# Substitutions in a minibinder against a bacterial TfoX N-terminal domain-containing protein

The binder covers a surface of strands and adjoining loops on a bacterial TfoX N-terminal domain-containing protein. Aromatic and other nonpolar side chains lie there among polar and positively charged ones.

Target sequence: MDPRVNSFIEFVRDQLRDLGNTTFRRMFGGYGIYAGETFFGILHAGRLYFKTNTASRVRYRDRGMEALRATAKQTLTNYYEVPADVLEDSEVLTEWARQSIAVAGIRDTRTAPARSRAKKK

The binder has 91 residues, and its starting interface is formed mainly by helices.

Starting binder sequence: QNIRAYRDGDELVVDAESEDMKTVSRLFFNARDWLKRNGATLEEGAAEFARRLKKEFGSRVSDYVLEVFKRRFKEFADPLLDEVEPEDPDQ

Computed backbone of the complex, before any changes:
């Protein structure tokens, strides 16, 4: 593991210590962040992004934050960069994380057709 | 350089040079988009991702590394499927 990546993960983990049950799972070129089974954040290219909806992203856009640009053509419009002042304040970061977790928890990912289950009885 | 696999704690991790990881990321999102356009399952999308990786990297990615990538696709494509702007007034 790249030591800079490991140091950033440990910093974010420590900042979010009051959430409990937070895990980091390696993605392609970054990490997905879970609270329990809820995917709510992404670490990518040394930056932290939280899941948003239309209402919750206002506070990100007011700070001049942008959506995660995953490739030249692909933007993850529901994931916005966490501002540096928020990232550096554990209590504020945790508040923003709880909002993100709540946003992520209202998605209905378990009932959509054509999921990973292909068999039928 | 070959795409590498190593253990990080209890996970098998795939790692590559920065430029190769940009390519892997592009292929991931292309396969996710292919899955959405075709109404494919996560398993079918993972297979498509693996096919694209093999075509791109040839012998630089082993079958073992491809299986790790297929697992990662299923883990992360699902939570990212709702990234289309369903009601975003900004676009």
């Amino acid at each position: 593991m790249d030591p800079r990546v490991n140091s950033f993960i440990e910093f974010v983990r420590d900042q979010l210590r009051d959430l409990g049950n937070t895990t980091f799972r390696r993605m392609f070129g970054g990490y997905g962040i879970y609270a329990g089974e809820t995917f709510f954040g992404i670490l990518h290219a040394g930056r932290l992004y939280f899941k948003t909806n239309t209402a919750s992203r206002v506070r990100y856009r007011d700070r001049g934050m942008e959506a995660l640009r995953a490739t030249a053509k692909q933007t993850l419009t529901n994931y916005y960069e966490v501002p540096a002042d928020v990232l550096e304040d554990s209590e504020v970061l945790t508040e923003w994380a709880r909002q993100s977790i709540a946003v992520a928890g209202i998605r209905d990912t378990r009932t959509a057709p054509a999921r990973s289950r292909a068999k039928k009885k | 350089q070959n795409i590498r696999a190593y253990r990080d704690g209890d996970e098998l991790v795939v790692d590559a040079e920065s430029e190769d990881m940009k390519t892997v990321s592009r292929l991931f999102f292309n396969a996710r988009d292919w899955l959405k356009r075709n109404g494919a399952t996560l398993e079918e999308g993972a297979a498509e991702f693996a096919r694209r990786l093999k075509k791109e990297f040839g012998s630089r990615v082993s079958d073992y590394v491809l299986e790790v990538f297929k697992r990662r696709f299923k883990e992360f494509a699902d939570p990212l499927l709702d990234e289309v702007e369903p009601e975003d007034p900004d676009q």

All structures and effects on binding described here come from computation, not from measurement. Each variant is compared with its parent, the best design up to that point.

## 1. Positions 8 and 87

This variant changes D to Q at binder position 8 and E to N at position 87. D8, in the first strand, grazes target M1, while the loop residue E87 has no stable target contact. The variant scores level with the parent, which is retained. Neither amide engages the target, although binder E43 gains a backbone hydrogen bond with target R115. Both charges appear dispensable here.

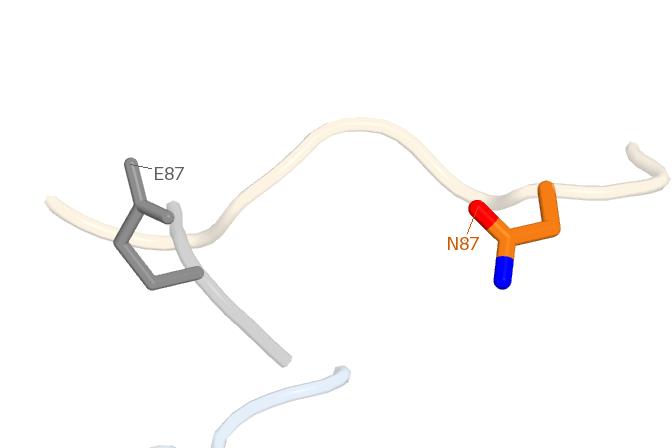
E to N at position 87, with the parent superposed on the variant's pose and no target residue near enough to draw; close-ups show old side chains in gray, new ones in orange and target residues in blue. These views use one predicted model apiece and draw its polar contacts as dashes; the text goes by what most predictions agree on, which may be fewer bonds.

## 2. Positions 41 and 42

The substitutions are T to D at position 41 and L to N at position 42. The loop residue T41 brushes target A114 and R115, and L42, in helix 2, rests against R115. The variant scores far below the parent and is dropped. It cannot be placed reliably on the target. Losing leucine's nonpolar bulk may be responsible, but so may the added charge.

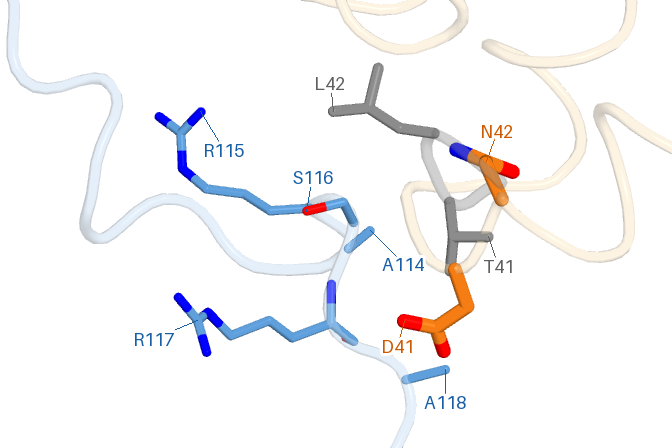
T to D at position 41 and L to N at position 42, superposed on the parent's pose beside target A114 to A118.

## 3. Position 29

Helix 1 receives F to E at position 29, where the ring lies against target A70, T71, Q74 and L76. This variant comes out far behind in the prediction and is discarded. Its placement is uncertain. Charged glutamate is probably a poor replacement for a broad nonpolar surface beside the target's alanine and leucine.

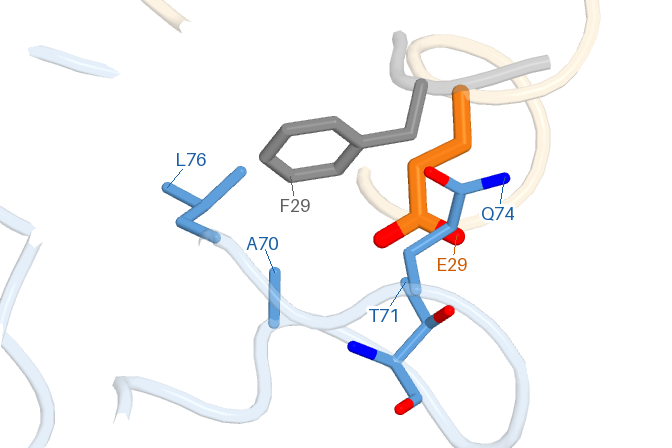
F to E at position 29, superposed on the parent's pose beside target A70, T71, Q74 and L76.

## 4. Positions 28 and 41

F to N at position 28 accompanies T to Y at position 41. Binder F28, in helix 1, meets the target's own F28, and binder T41 skims target A114 and R115. Predicted binding is greatly diminished, so the parent stays. No dependable pose emerges. Loss of the contact between the rings is a plausible cause, though the bulky tyrosine may contribute.

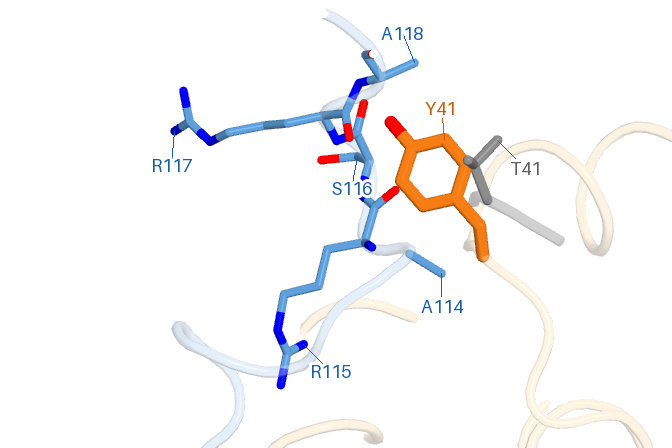
T to Y at position 41, superposed on the parent's pose beside target A114 to A118.

## 5. Positions 33 and 42

This variant combines D to Y at position 33 with L to D at position 42. D33, in helix 1, lightly contacts target Q74, while L42 leans on target R115. It scores below the parent and is set aside. Its contacts cannot be assigned reliably. As in variant 2, a polar residue replaces L42, suggesting that the leucine matters, although neither variant isolates it.

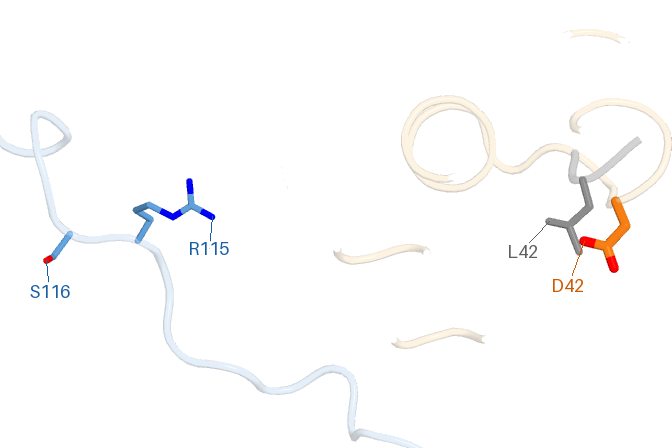
L to D at position 42, with target R115 and S116.

## 6. Positions 83 and 87

The binder changes from E to L at both positions 83 and 87. E83, in helix 3, lies against target L76, N78 and Y79 and hydrogen bonds to the backbone of T77 and N78; binder E87 has no lasting contact. Predicted binding is essentially unchanged, and the parent is kept. L83 only grazes target T77 and N78, while L87 reaches target Q74. This and new backbone hydrogen bonds from binder L42 and E43 to target R115 may offset the losses.

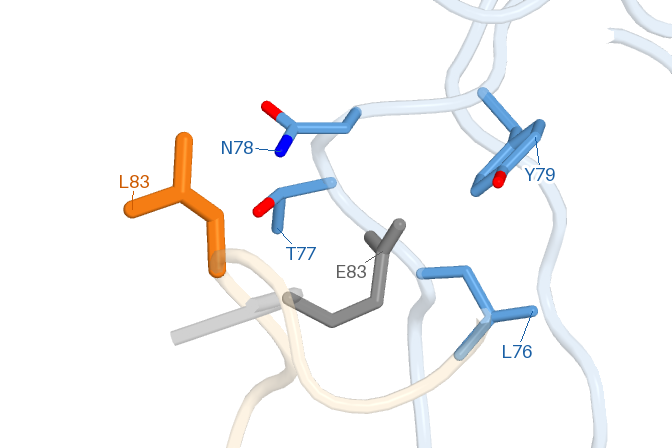
E to L at position 83, with target L76, T77, N78 and Y79.

## 7. Positions 25 and 90

S to Y at position 25 is paired with D to Y at position 90. S25, in helix 1, sits just within reach of target F28 and T71, whereas D90, in the tail, has no steady target partner. The pair falls far behind in the prediction and is dropped. The pose is unresolved, but tyrosine may be too large for the space at position 25.

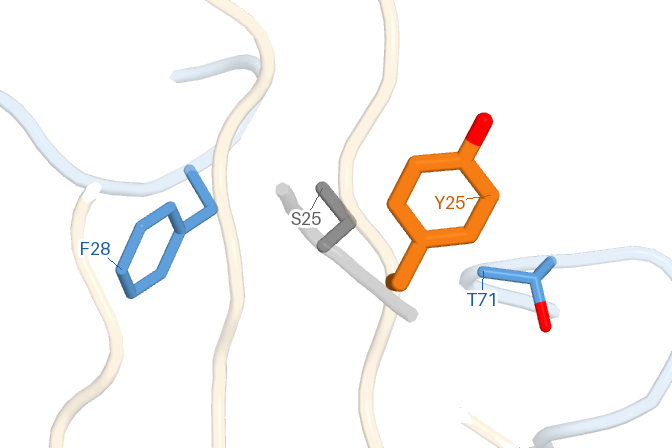
S to Y at position 25, with target F28 and T71.

## 8. Positions 8 and 33

The substitutions are D to T at position 8 and D to A at position 33. These aspartates make marginal contact with target M1 and Q74, respectively. The variant scores about even with the parent and is not adopted. T8 has no stable contact, and A33 still skims target Q74, which gains a hydrogen bond from binder N30 but loses contact with binder F29. These changes may cancel out.

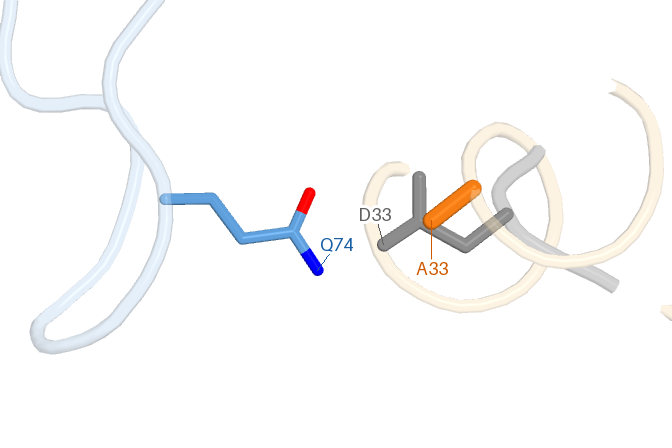
D to A at position 33, with target Q74.

## 9. Position 29

F to V at position 29 replaces the ring that covers target A70, T71, Q74 and L76. The substitution is predicted to diminish binding sharply and is discarded. No reliable placement results. Together with variant 3, this suggests that nonpolar character alone is insufficient and that the site needs phenylalanine's reach or flat face.

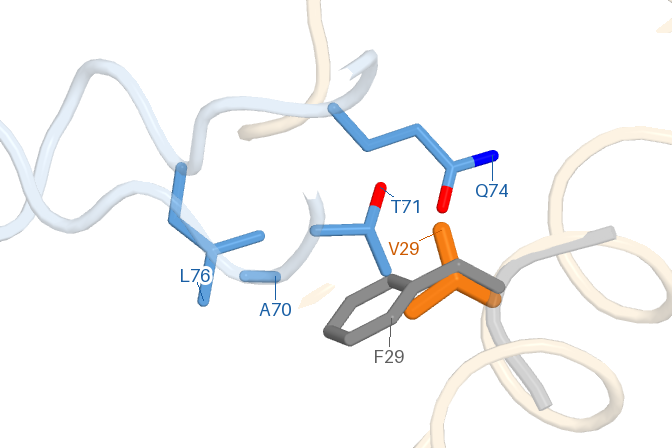
F to V at position 29, with target A70, T71, Q74 and L76.

## 10. Positions 69 and 83

Helix 3 receives F to A at position 69 and E to S at position 83. F69 presses against target F28, and E83 contacts target L76 through Y79. The variant scores above the parent and replaces it. A69 only brushes target F28, as S83 does target T77 and N78. However, the binder's second strand gains contacts: V14 meets target F28, while E11 lies against target R25 and hydrogen bonds to the R26 backbone. Removing bulk may let this strand approach, although neither substitution can be credited alone.

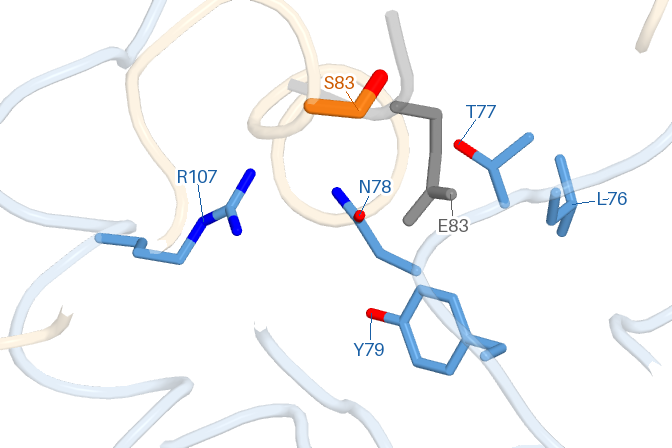
E to S at position 83, with target L76 to Y79 and R107.

## 11. Positions 69 and 76

A to F at position 69 is combined with F to Y at position 76. A69 grazes target F28, and F76, also in helix 3, nestles among target R25, R26, M27, Y34 and F39. The variant comes out behind in the prediction, so A69 and F76 remain. F69 again meets target F28, while Y76 contacts target M27 and F39 and hydrogen bonds to the R26 backbone. Binder E11, V14 and D15 lose contacts, consistent with the restored ring displacing their strand, though the added hydroxyl may also interfere.

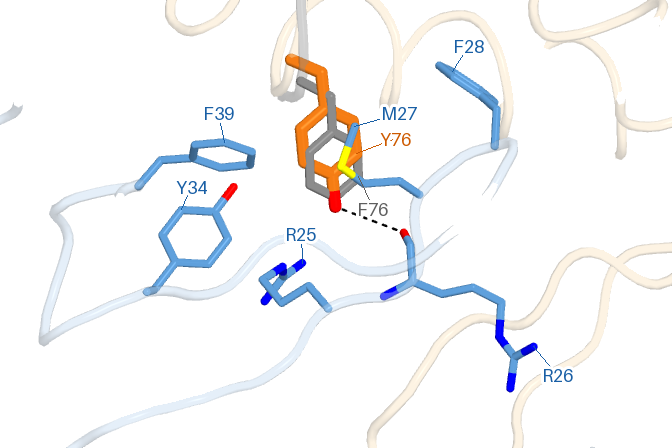
F to Y at position 76, with target R25 to F28, Y34 and F39.

## 12. Positions 83 and 88

This variant carries S to R at position 83 and D to Q at position 88. S83 lightly contacts target T77 and N78, and D88, in the tail, has no persistent contact. The prediction is a near tie, leaving the parent in place. R83 lies against target R107, with a backbone-mediated hydrogen bond, and Q88 stays free. Binder L80 gains contact with target M27 while binder T41 loses its hold on target A114, S116 and R117, perhaps an even trade.

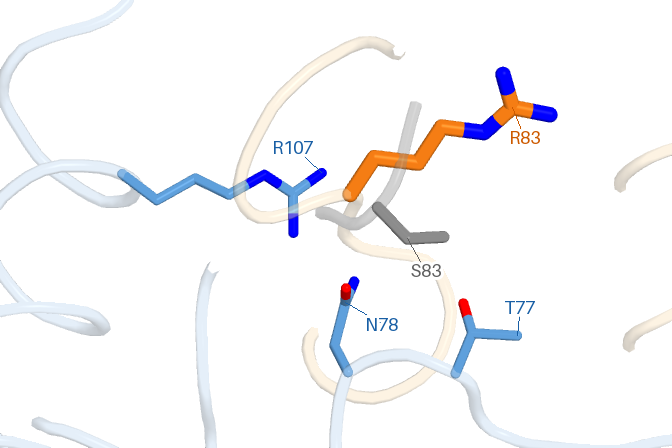
S to R at position 83, with target T77, N78 and R107.

## 13. Position 32

Helix 1 receives R to L at position 32, where arginine skims target Q74 and L76. The substitution is predicted to boost binding and is carried forward. L32 itself has no stable target contact, so the effect appears indirect. Binder R26 now meets target T71, and binder S83 rests against target L76 and hydrogen bonds to N78, while contacts with target A114 and S116 are lost. Removing a long, charged side chain may let the target loop settle closer.

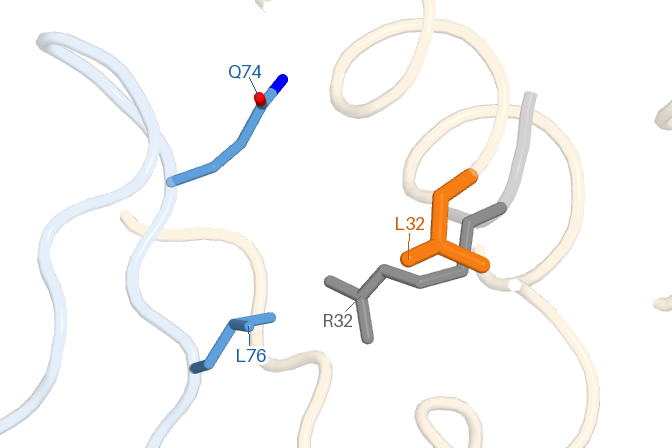
R to L at position 32, with target Q74 and L76.

## 14. Position 87

E to K at position 87 reverses the charge of a tail residue with no steady target partner. The variant scores on a par with the parent, and E87 is kept. K87 is likewise unengaged, and binder N30 loses its hydrogen bond to target Q74. Charge at this position seems to matter little.

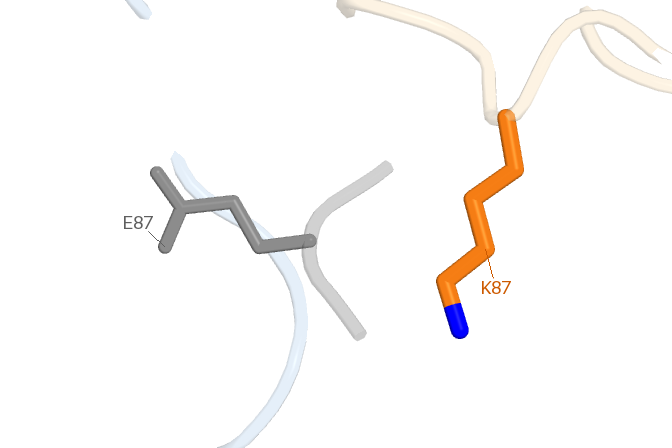
E to K at position 87, with the parent superposed on the variant's pose and no target residue near enough to draw.

## 15. Positions 41 and 83

T to S at position 41 accompanies S to D at position 83. T41 now has no lasting contact, whereas S83 fits against target L76, N78 and Y79 and hydrogen bonds with T77 and N78. The variant scores below the parent and is dropped. S41 stays unengaged, but the pose shifts. D83 forms a salt bridge with target K51, and binder D82 loses both its own bridge to K51 and its hydrogen bond to target N78. The adjacent aspartates may be competing for the lysine.

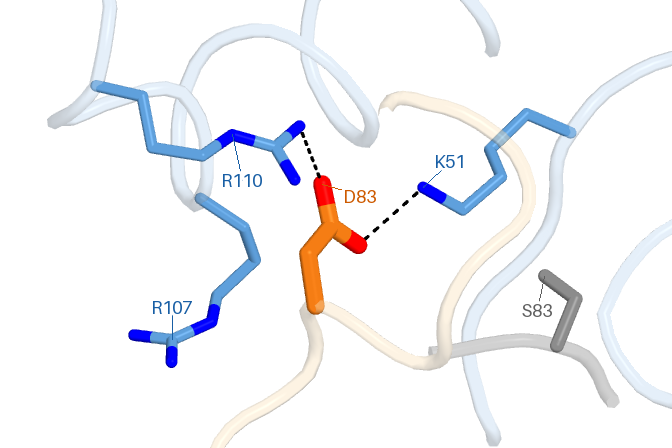
S to D at position 83, with the parent superposed on the variant's pose beside target K51, R107 and R110.

## 16. Positions 6 and 72

The substitutions are Y to A at position 6 and R to N at position 72. Y6, in the first strand, brushes target R26. R72, in helix 3, lies along target F28 and hydrogen bonds to the R26 backbone, near the like charge of R25. The variant comes out far behind in the prediction and is discarded. A6 loses touch with the target, and N72 keeps only the F28 contact. The second strand's contacts also rearrange. Asparagine is probably too short to reach the target backbone, though losing Y6 may matter too.

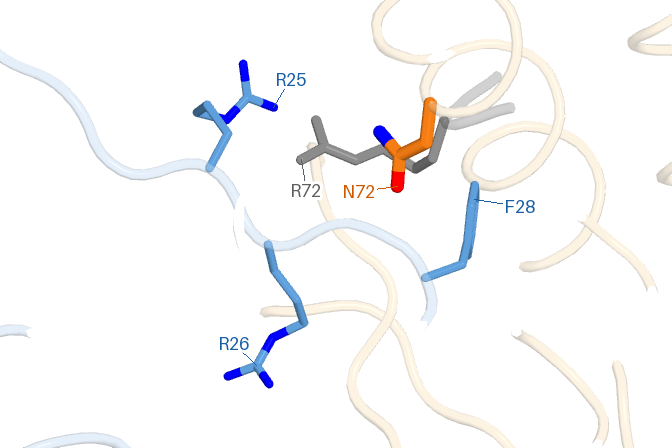
R to N at position 72, with target R25, R26 and F28.

## 17. Positions 33 and 85

D to F at position 33 is paired with E to N at position 85. In the parent, D33 rests against target Q74 and the loop residue E85 against target T77. The variant comes out ahead in the prediction and becomes the parent. F33 covers target Q74 and L76, while N85 only skims T75 and T77. In the binder's tail, D88 gains contact with target Q74 and a hydrogen bond to the T75 backbone, and P89 gains a backbone hydrogen bond to Q74. Either the added nonpolar surface or the better seated tail could explain the gain.

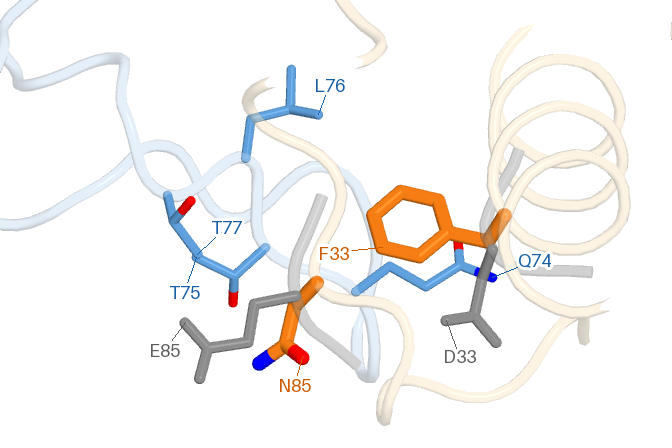
D to F at position 33 and E to N at position 85, with target Q74 to T77.

## 18. Positions 72 and 88

This variant combines R to W at position 72 with D to L at position 88. R72 contacts target F28 and the R26 backbone, and D88 contacts target Q74 and the T75 backbone. It scores far below the parent, which is retained. W72 lies against target M27 and F28, L88 grazes target K73, and neither preserves its predecessor's hydrogen bond. Binder V14, V24 and S25 lose contact with target F28 as binder F29 gains it, suggesting that the bulky indole disturbs the fit around that ring.

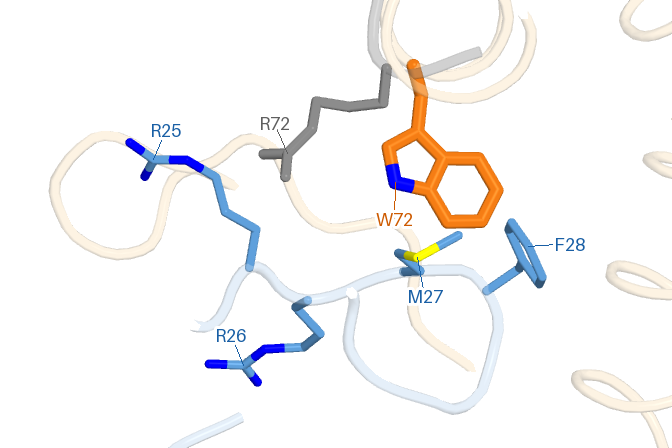
R to W at position 72, with target R25 to F28.

## What the target wants from a binder

The best design is variant 17, which scores far above the start. It carries R to L at position 32, D to F at position 33, F to A at position 69, E to S at position 83 and E to N at position 85.

Final binder sequence: QNIRAYRDGDELVVDAESEDMKTVSRLFFNALFWLKRNGATLEEGAAEFARRLKKEFGSRVSDYVLEVAKRRFKEFADPLLDSVNPEDPDQ

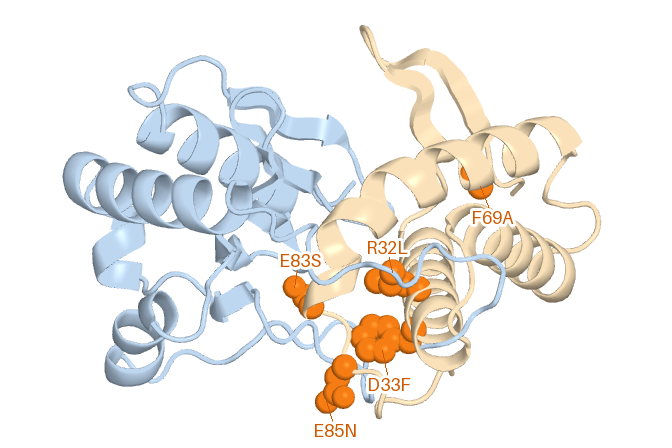
The final complex, with the target in pale blue, the binder in pale orange and side chains that differ from the start as orange spheres.

The predictions favor a largely nonpolar pocket around target F28, formed by binder V14, M21, V24, F28 and F49, with small residues at positions 25 and 69. Arginine at position 72 flanks the target ring while reaching the target R26 backbone. Binder F76, P79 and L80 cover target F39, and acidic binder residues form salt bridges nearby: D8 and D15 with target R26, and E75 with target R25.

Along target A70 to Y79, the predictions favor phenylalanine at binder position 29 and leucine over arginine at position 32, both supported by single substitutions. Support for F33, S83 and the hydrogen-bonding D88 comes from paired changes and is less certain. Binder D82 supplies the salt bridge to target K51, while position 87 tolerates varied chemistry.

The clearest change to avoid is a smaller or acidic residue at position 29. Paired substitutions also argue against bulk at binder positions 25 and 69, polar residues at 28 and 42, replacement of R72, tyrosine at 76 and aspartate at 83.